# Shaping a nanobody against a sulfate transporter STAS domain

The surface covered by this nanobody lay on the STAS domain of probable sulfate transporter 3.5 from Arabidopsis thaliana. It combined a helix bearing phenylalanine, leucine and methionine with a neighbouring, largely hydrophobic loop, and charged residues bordered both.

Target sequence: QYPASEEMLGYIILQLGSPVFFANSTYVRERILRWIRDEPEAIEFLLLDLSGVSTIDMTGMETLLEIQRILGSKNIKMVIINPRFEVLEKMMLSHFVEKIGKEYMFLSIDDAVQAC

Starting nanobody: QVQLQESGGGLVQAGGSLRLSCTTSGFPFSLAIMSWFRQAPGEEREFVGAINSNGGSTDYADSVKGRFTISRDNAKNTFYLQMNSLKTEDTAVYYCAALFLPTSSLDRPSNYHYWGQGTQVTVSS

Here is the predicted structure of the unmutated complex.
Amino acid sequence: QYPASEEMLGYIILQLGSPVFFANSTYVRERILRWIRDEPEAIEFLLLDLSGVSTIDMTGMETLLEIQRILGSKNIKMVIINPRFEVLEKMMLSHFVEKIGKEYMFLSIDDAVQAC
Amino acid sequence: QVQLQESGGGLVQAGGSLRLSCTTSGFPFSLAIMSWFRQAPGEEREFVGAINSNGGSTDYADSVKGRFTISRDNAKNTFYLQMNSLKTEDTAVYYCAALFLPTSSLDRPSNYHYWGQGTQVTVSS
């Protein structure tokens, strides 16, 4: 279960925590979109902290890309934080990194905030 | 199977030069930030320098600036450290390391995803 988020100056930080991202993809999508709907004008960035995500599959990656498209229509940039290396490898091999944009992927929240 | 293998270490007199190589396989080398670290007996690993994935930017520890040069050859999956004007305090085991995400903290060993086994450099007076 993903229990917490933080808000600061035009961004929301959402930490995903689950050993099974595929099984929760619809739940994750609906939660993220609900948060954005509830605070659309205060947000330029959504920072997704993936440090708690043990694995991801193709469905999970496509779900993130769908969220990115929806957020893009609202002028919100989705930023990926600290994927575990197994997850990052899958993202690199599936061309997810190219689709999401390497400039929106960071090792830490601090690195992302400095770049935004 | 990920491999990072350092080579080129050895014994050299102070004022001399040595060139280290890090040959890699099993990961997308051209996407990696590559760094050299070194560790003297009883010390923590110390950042030596880093080079970005396309070779366009380098960063060096103050203690080695002007004496050490980092380069890479993405066609050969190989990363280099040219060490000139060597001093006895440069004596250490030298490690190459790979990092796949941008950070302002290149000098922090815990940020790196892969490590080599190390090669010994000994500088005699």

Residues are numbered sequentially along each chain, not by an antibody scheme. All structures and outcomes came from computational prediction, and none was measured in an experiment.

The binder's third complementarity-determining region (CDR3) supplied most of the starting interface. Its Leu101 nestled among target Pro83, Leu88, Met105, Phe106 and Leu107, while its Thr103 and Ser104 hydrogen-bonded to target Asp111. Binder Phe100, His113 and Tyr114, with Pro28 from CDR1, covered the helix. Each candidate was made from, and compared with, the best design so far, called the incumbent.

## 1. p.Pro102Trp

With p.Pro102Trp in CDR3, the nanobody was predicted to bind far more tightly, and this candidate became the incumbent. Proline had only grazed the target loop. Tryptophan rested against target Phe106, and its backbone hydrogen-bonded to the backbones of target Met105 and Leu107. Proline lacks an amide hydrogen and restricts the chain, so its removal probably helped this pairing. Binder Leu31 and Ser53 also reached target Glu98 and Lys102, respectively.

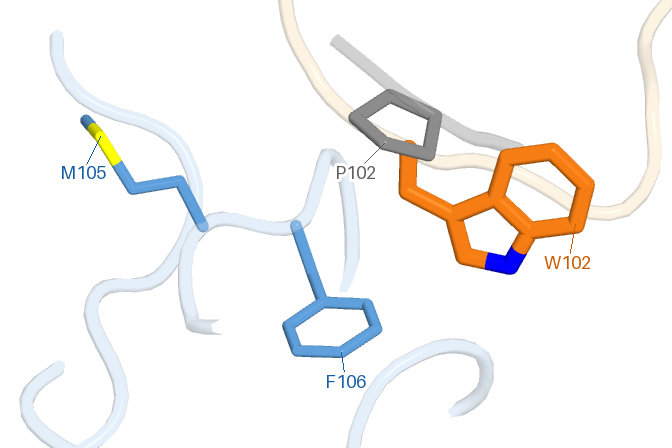
The p.Pro102Trp substitution beside target Met105 and Phe106, with the old side chain gray, the new one orange and target residues blue. In every panel, a dashed line is a polar contact in that particular model; the text counts only contacts that most of the models share.

## 2. p.Ser53Pro and p.Trp102Arg

Combining p.Ser53Pro in CDR2 with p.Trp102Arg gave a candidate predicted to bind more tightly, and both substitutions were carried forward. Arginine kept the backbone pairing and the contact with target Phe106. It also lay against target Glu103 and hydrogen-bonded to its backbone, a plausible fit for a long, positive side chain. Binder Pro53 touched target Lys102 as serine had, and binder His113 gained target Leu88. Neither substitution could be credited separately.

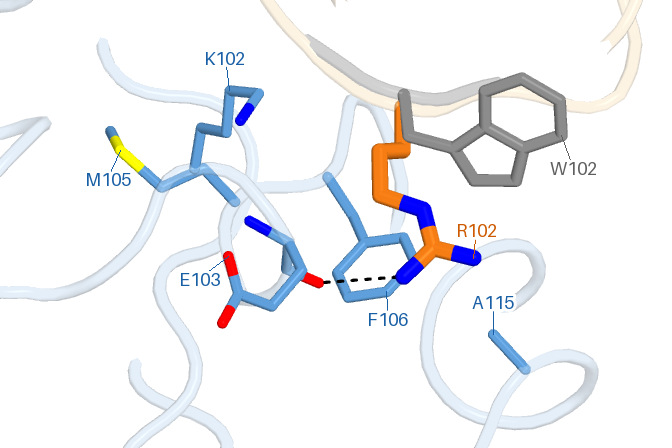
The p.Trp102Arg substitution with target Lys102, Glu103, Met105 and Phe106.

## 3. p.His113Met

The CDR3 substitution p.His113Met left predicted binding about the same, so the incumbent stayed. Histidine had contacted target Phe85 and Leu88, and flexible methionine extended this to Glu89 and Met92. The backbone of binder Ser30 gained a hydrogen bond to target Lys102, but binder Leu31, Pro53 and Tyr114 lost packing contacts. Gains and losses may have cancelled.

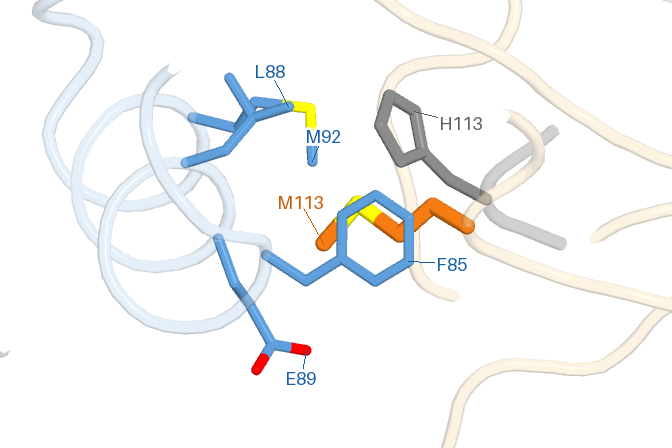
The p.His113Met substitution with target Phe85, Leu88, Glu89 and Met92.

## 4. p.Arg102Leu

The p.Arg102Leu candidate was predicted to bind far more weakly and was dropped. It could not be placed reliably on the target, so its contacts were unknown. Leucine cannot reproduce arginine's side-chain hydrogen bond to target Glu103, but tryptophan had managed without that bond, so leucine's branched shape may also have mattered.

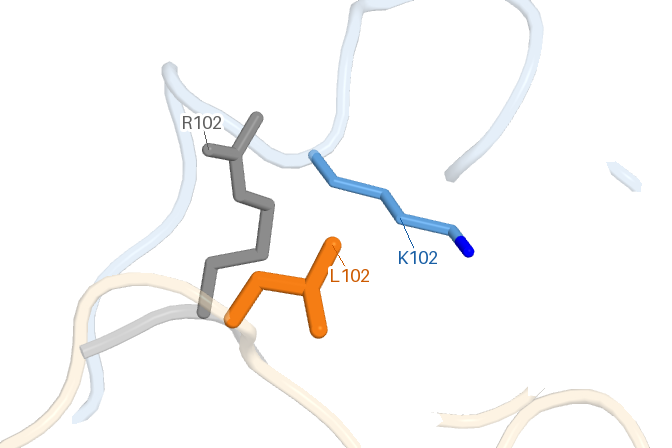
The p.Arg102Leu substitution near target Lys102, with the old binder superimposed on the new pose.

## 5. p.Asn54Asp and p.Arg102Pro

Together, p.Asn54Asp in CDR2 and p.Arg102Pro made predicted binding far weaker, and neither was kept. No dependable binding geometry emerged. Binder Asn54 had made no consistent target contact, whereas Arg102 had paired with the target loop. Proline was therefore the likelier cause, although the added negative charge could have contributed.

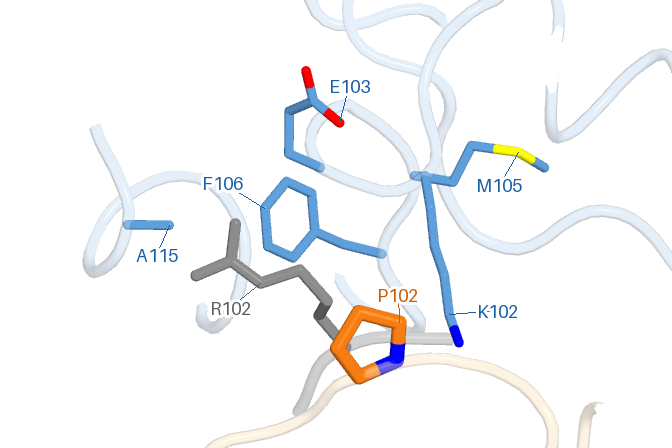
The p.Arg102Pro substitution with target Lys102, Glu103, Met105 and Phe106.

## 6. p.Ser104Tyr

Carrying p.Ser104Tyr in CDR3, the nanobody was predicted to bind far more weakly, and the incumbent stood. Serine had hydrogen-bonded to target Asp111 through its backbone and side chain, while the new complex was too uncertain to interpret. Tyrosine holds its hydroxyl at the end of a bulky ring, probably too far out to replace serine's.

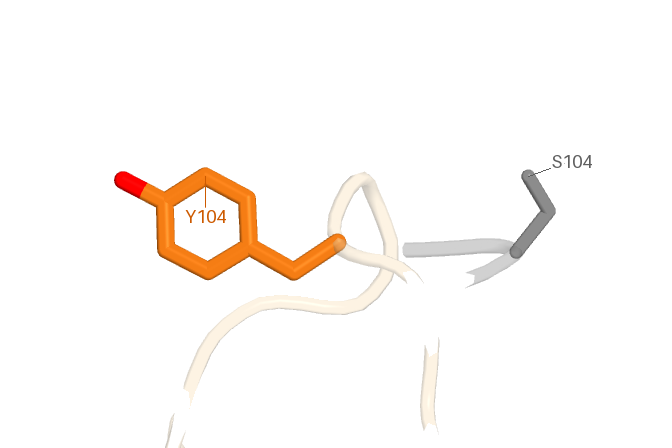
The p.Ser104Tyr substitution, with the old binder superimposed on the new pose and no target residue close enough to draw.

## 7. p.Tyr114His

Predicted binding was essentially unchanged by p.Tyr114His in CDR3, which was not adopted. Histidine kept a ring against target Phe85 but lost tyrosine's hydrogen bond to target Glu89, suggesting that this bond was dispensable. Elsewhere, binder Phe100 gained target Phe85, binder Leu31 shifted from target Val97 and Glu98 to Met92, and binder Pro53 left target Lys102.

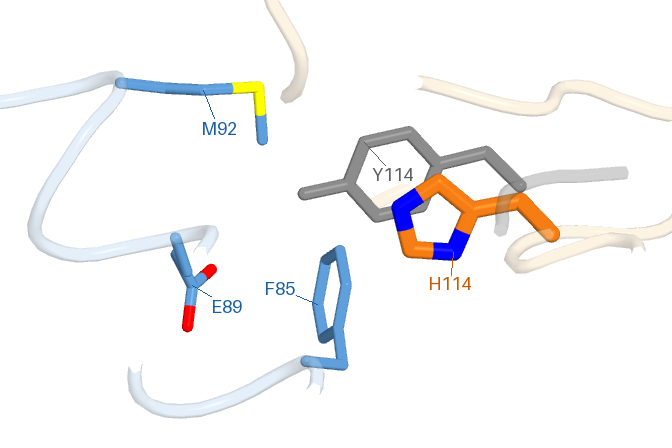
The p.Tyr114His substitution with target Phe85, Glu89 and Met92.

## 8. p.Leu31Tyr and p.Arg102Ala

The candidate with p.Leu31Tyr in CDR1 and p.Arg102Ala was predicted to bind far more weakly and was discarded. Its position on the target was unresolved. Binder Leu31 had fitted against target Val97, Glu98 and Lys102, where tyrosine might have been too large. Alanine removed most of the side chain that had met target Glu103 and Phe106. Either change could have been responsible.

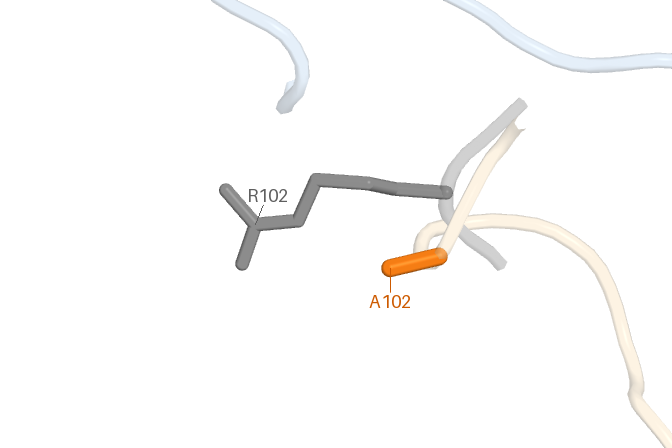
The p.Arg102Ala substitution, with the old binder overlaid on the new pose and no target residue within drawing distance.

## 9. p.Thr103Arg

Far weaker binding was predicted for p.Thr103Arg in CDR3, leaving the incumbent in place. Threonine had touched target Leu107 while hydrogen-bonding to target Asp111. Arginine might seem a natural partner for aspartate, yet no trustworthy complex resulted. The site may have had room only for a short side chain.

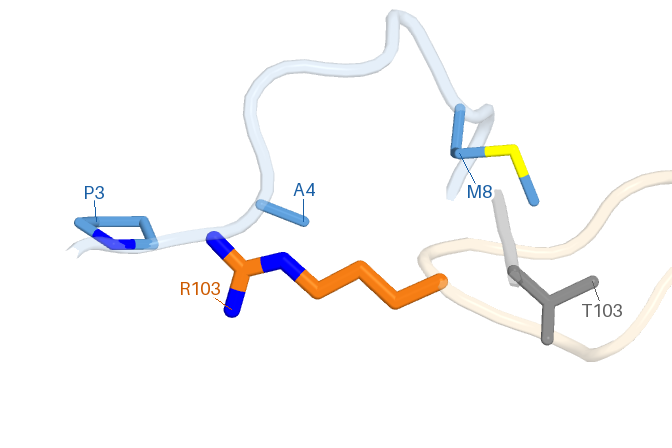
The p.Thr103Arg substitution with target Pro3, Ala4 and Met8, the old binder overlaid on the new pose.

## 10. p.Pro28Trp

With p.Pro28Trp in CDR1, the candidate was predicted to bind about as tightly as the incumbent, which remained. Proline had pressed against target Met92, but the larger tryptophan only brushed it. Binder Phe27 picked up target Met92 and Leu93, binder Leu31 traded target Val97 and Glu98 for Met92, and binder His113 lost target Leu88. CDR1 apparently rearranged without net benefit.

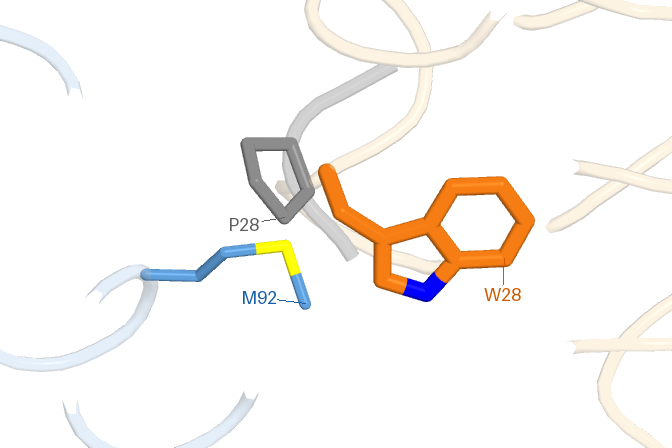
The p.Pro28Trp substitution beside target Met92.

## 11. p.Leu101Met and p.Arg102Val

The adjacent substitutions p.Leu101Met and p.Arg102Val weakened predicted binding greatly and were not retained. They altered both the leucine seated in the target's hydrophobic patch and the residue paired with its loop, and no reliable contacts could be assigned. Methionine changed the packing shape and valine removed a polar side chain, but their effects were inseparable.

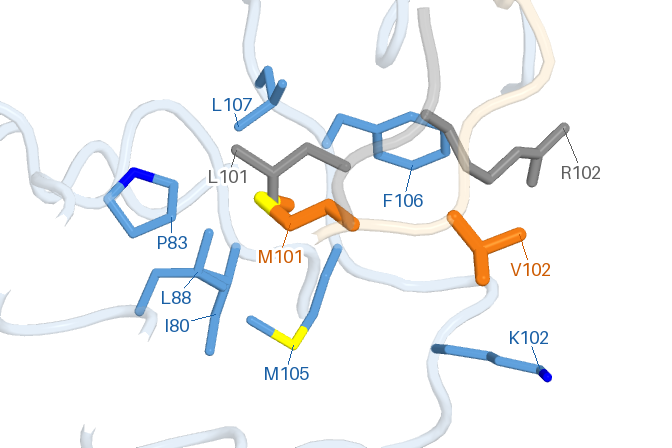
The p.Leu101Met and p.Arg102Val substitutions with target Pro83, Leu88, Met105, Phe106 and Leu107.

## 12. p.Leu101Phe and p.Thr103Ser

A candidate bearing p.Leu101Phe and p.Thr103Ser was predicted to bind far more weakly, so the incumbent held. Its docking was uncertain. Phenylalanine may have crowded the space between target Pro83, Leu88 and the loop. Serine kept a hydroxyl but lacked threonine's methyl group, which may have supported the contact with target Leu107.

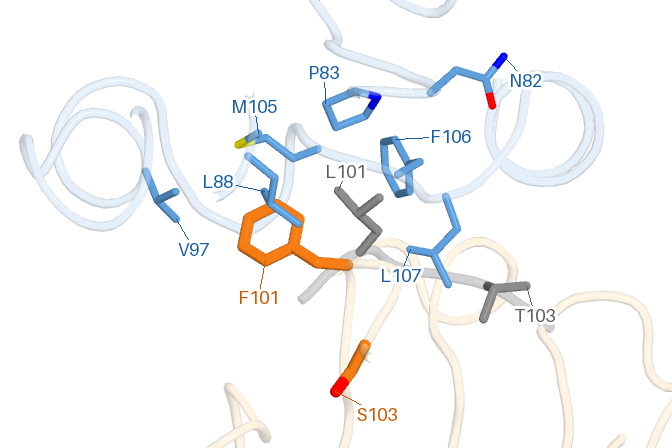
The p.Leu101Phe and p.Thr103Ser substitutions with target Pro83, Leu88, Met105, Phe106 and Leu107.

## 13. p.His113Leu

After p.His113Leu, the nanobody was predicted to bind more weakly, and histidine was retained. Leucine touched the same target residues, Phe85 and Leu88. Binder Tyr114 gained packing against target Glu89 and Met92, while binder Leu31 lost target Val97 and Glu98 and binder Pro53 lost target Lys102. Taken with the methionine result, this suggested that greater hydrophobicity alone brought no advantage here.

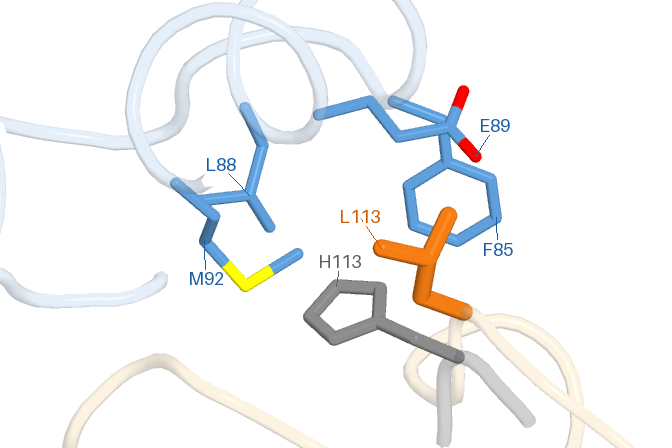
The p.His113Leu substitution with target Phe85, Leu88, Glu89 and Met92.

## 14. p.Phe100Met and p.Asn111Ile

Pairing p.Phe100Met with p.Asn111Ile in CDR3 led to far weaker predicted binding, and both were dropped. Methionine kept phenylalanine's contact with target Met92 and added Leu88, while isoleucine met target Leu107 as asparagine had. Binder Ser30 and Tyr114 also gained contacts. Nothing in these interactions explained the decline.

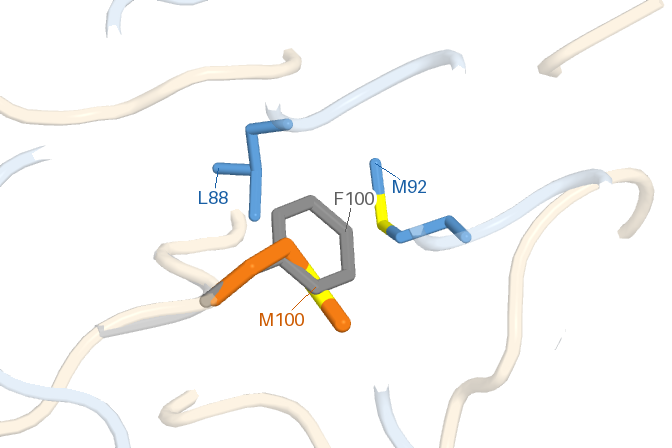
The p.Phe100Met substitution with target Leu88 and Met92.

## 15. p.Arg102Met

The p.Arg102Met candidate was predicted to bind more weakly and did not replace the incumbent. Methionine preserved the backbone pairing and lay against target Met105 and Phe106, but arginine's interactions with target Glu103 disappeared. Binder Leu31, Pro53 and His113 also lost contacts. An unbranched nonpolar chain apparently fitted, without fully replacing arginine's polar tip.

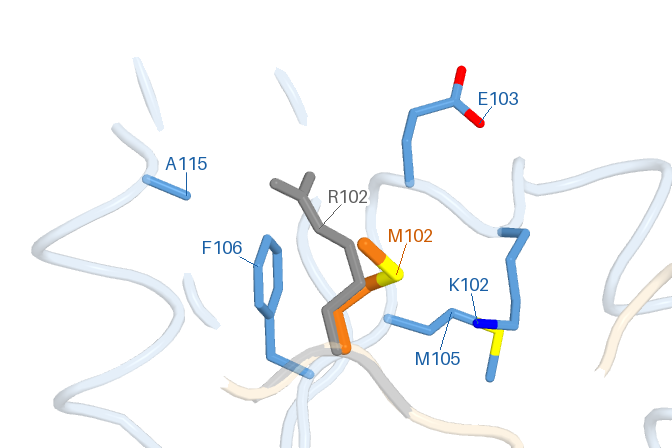
The p.Arg102Met substitution with target Lys102, Glu103, Met105 and Phe106.

## 16. p.Asn111Lys

Predicted binding became far weaker with p.Asn111Lys, so the incumbent was kept. Lysine still touched target Leu107, and binder His113 lost target Leu88, a small change for so large an effect. Both candidates that replaced binder Asn111 fared badly, which hinted that it might help maintain the shape of CDR3.

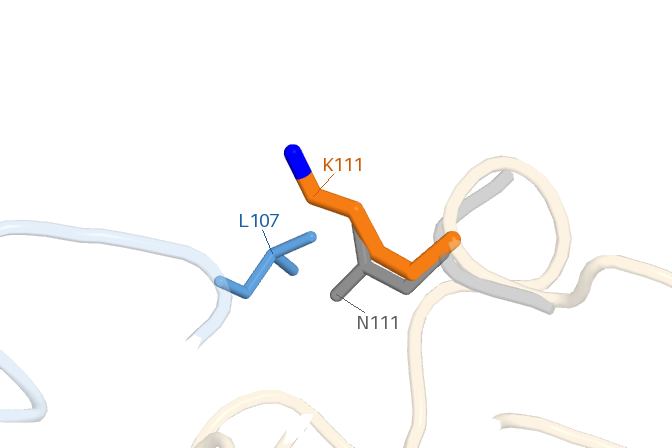
The p.Asn111Lys substitution beside target Leu107.

## 17. p.Ser30His

In CDR1, p.Ser30His made no appreciable difference to predicted binding and was not carried forward. Serine had skimmed target Lys102, and histidine made similarly faint contact with target Glu98. This position seemed too peripheral for either side chain to matter much.

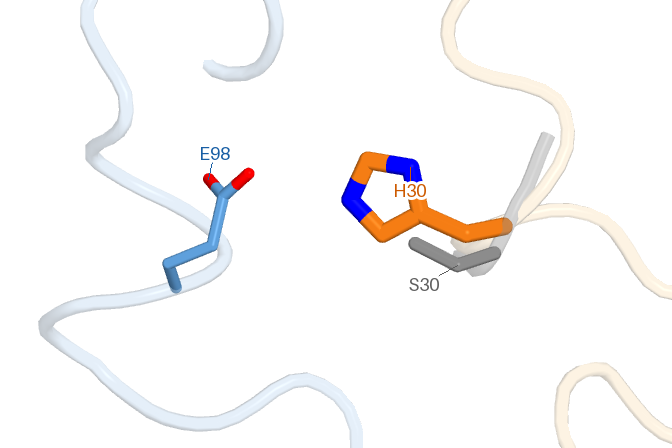
The p.Ser30His substitution beside target Glu98.

## 18. p.Arg102Asn

With p.Arg102Asn, the candidate was predicted to bind slightly more tightly and became the incumbent. Asparagine retained the backbone pairing with target Met105 and Leu107 and the packing against Phe106. In place of arginine's contacts with target Glu103, it hydrogen-bonded to the backbones of target Lys102 and Met105 and to the Lys102 side chain. Its short amide can both donate and accept hydrogen bonds, which probably suited this loop. Binder Pro53 lost its contact with target Lys102.

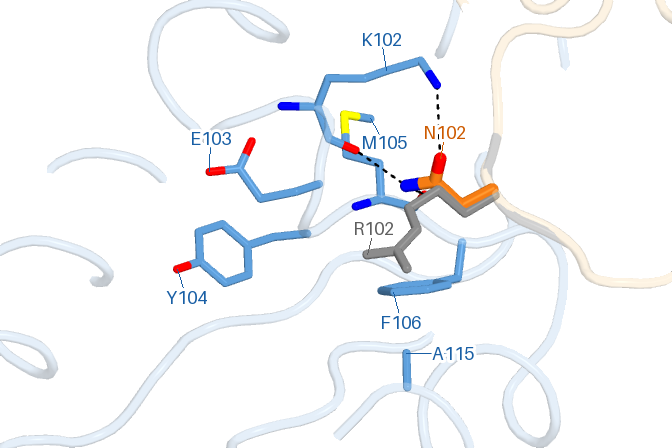
The p.Arg102Asn substitution with target Lys102, Glu103, Tyr104, Met105 and Phe106.

## 19. p.Asn102Pro

The p.Asn102Pro candidate was predicted to bind far more weakly, and asparagine stayed. No convincing bound arrangement was found. Proline offers neither a backbone amide hydrogen nor a polar side chain, so it probably could not sustain asparagine's bonds to the target loop.

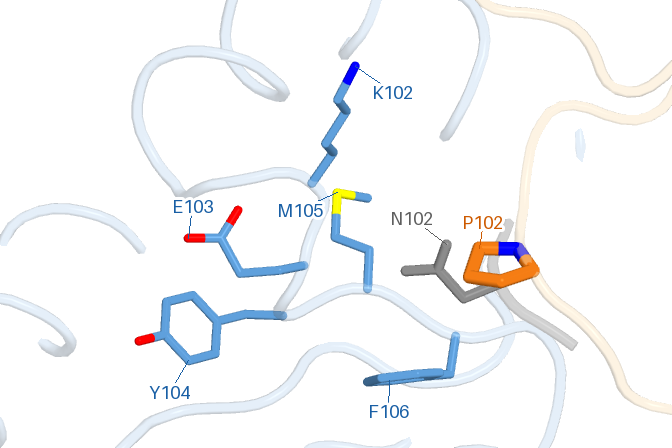
The p.Asn102Pro substitution with target Lys102, Glu103, Tyr104, Met105 and Phe106.

## The resulting design

Candidate 18 was the best overall and was predicted to bind far more tightly than the starting nanobody. It differed from the start by p.Ser53Pro and p.Pro102Asn, although no separate benefit of Pro53 was established.

Final nanobody: QVQLQESGGGLVQAGGSLRLSCTTSGFPFSLAIMSWFRQAPGEEREFVGAINPNGGSTDYADSVKGRFTISRDNAKNTFYLQMNSLKTEDTAVYYCAALFLNTSSLDRPSNYHYWGQGTQVTVSS

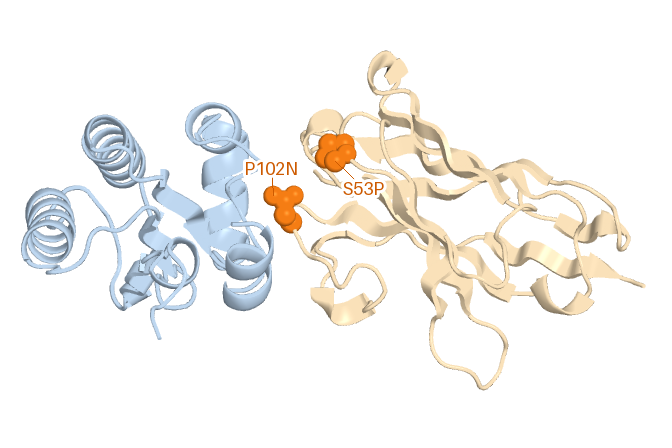
The whole final complex, with the target pale blue, the binder pale orange and side chains that differ from the start as orange spheres.

## What this target wants from a binder

The predictions favored a CDR3 whose backbone paired with target Met105 and Leu107 through binder position 102. Asparagine served best there, narrowly ahead of arginine, and both added side-chain hydrogen bonds to the target backbone. Tryptophan and methionine also supported the pairing, whereas proline and leucine were strongly disfavored.

Around that anchor, the favored binder kept Leu101 in the hydrophobic patch, the small hydroxyl residues Thr103 and Ser104 at target Asp111, and its own Asn111 against target Leu107. The rings of binder Phe100, His113 and Tyr114 covered the target helix. Binder positions 100 and 101 were changed only alongside others, so their individual requirements remained uncertain.

The predictions argued against bulky residues at binder positions 103 and 104, lysine at 111 and leucine at 113. They tolerated the substitutions tried at binder positions 28, 30 and 114, and methionine at 113, without rewarding them. Overall, they favored compact hydrogen-bonding side chains along the target loop, with the neighbouring hydrophobic packing left intact.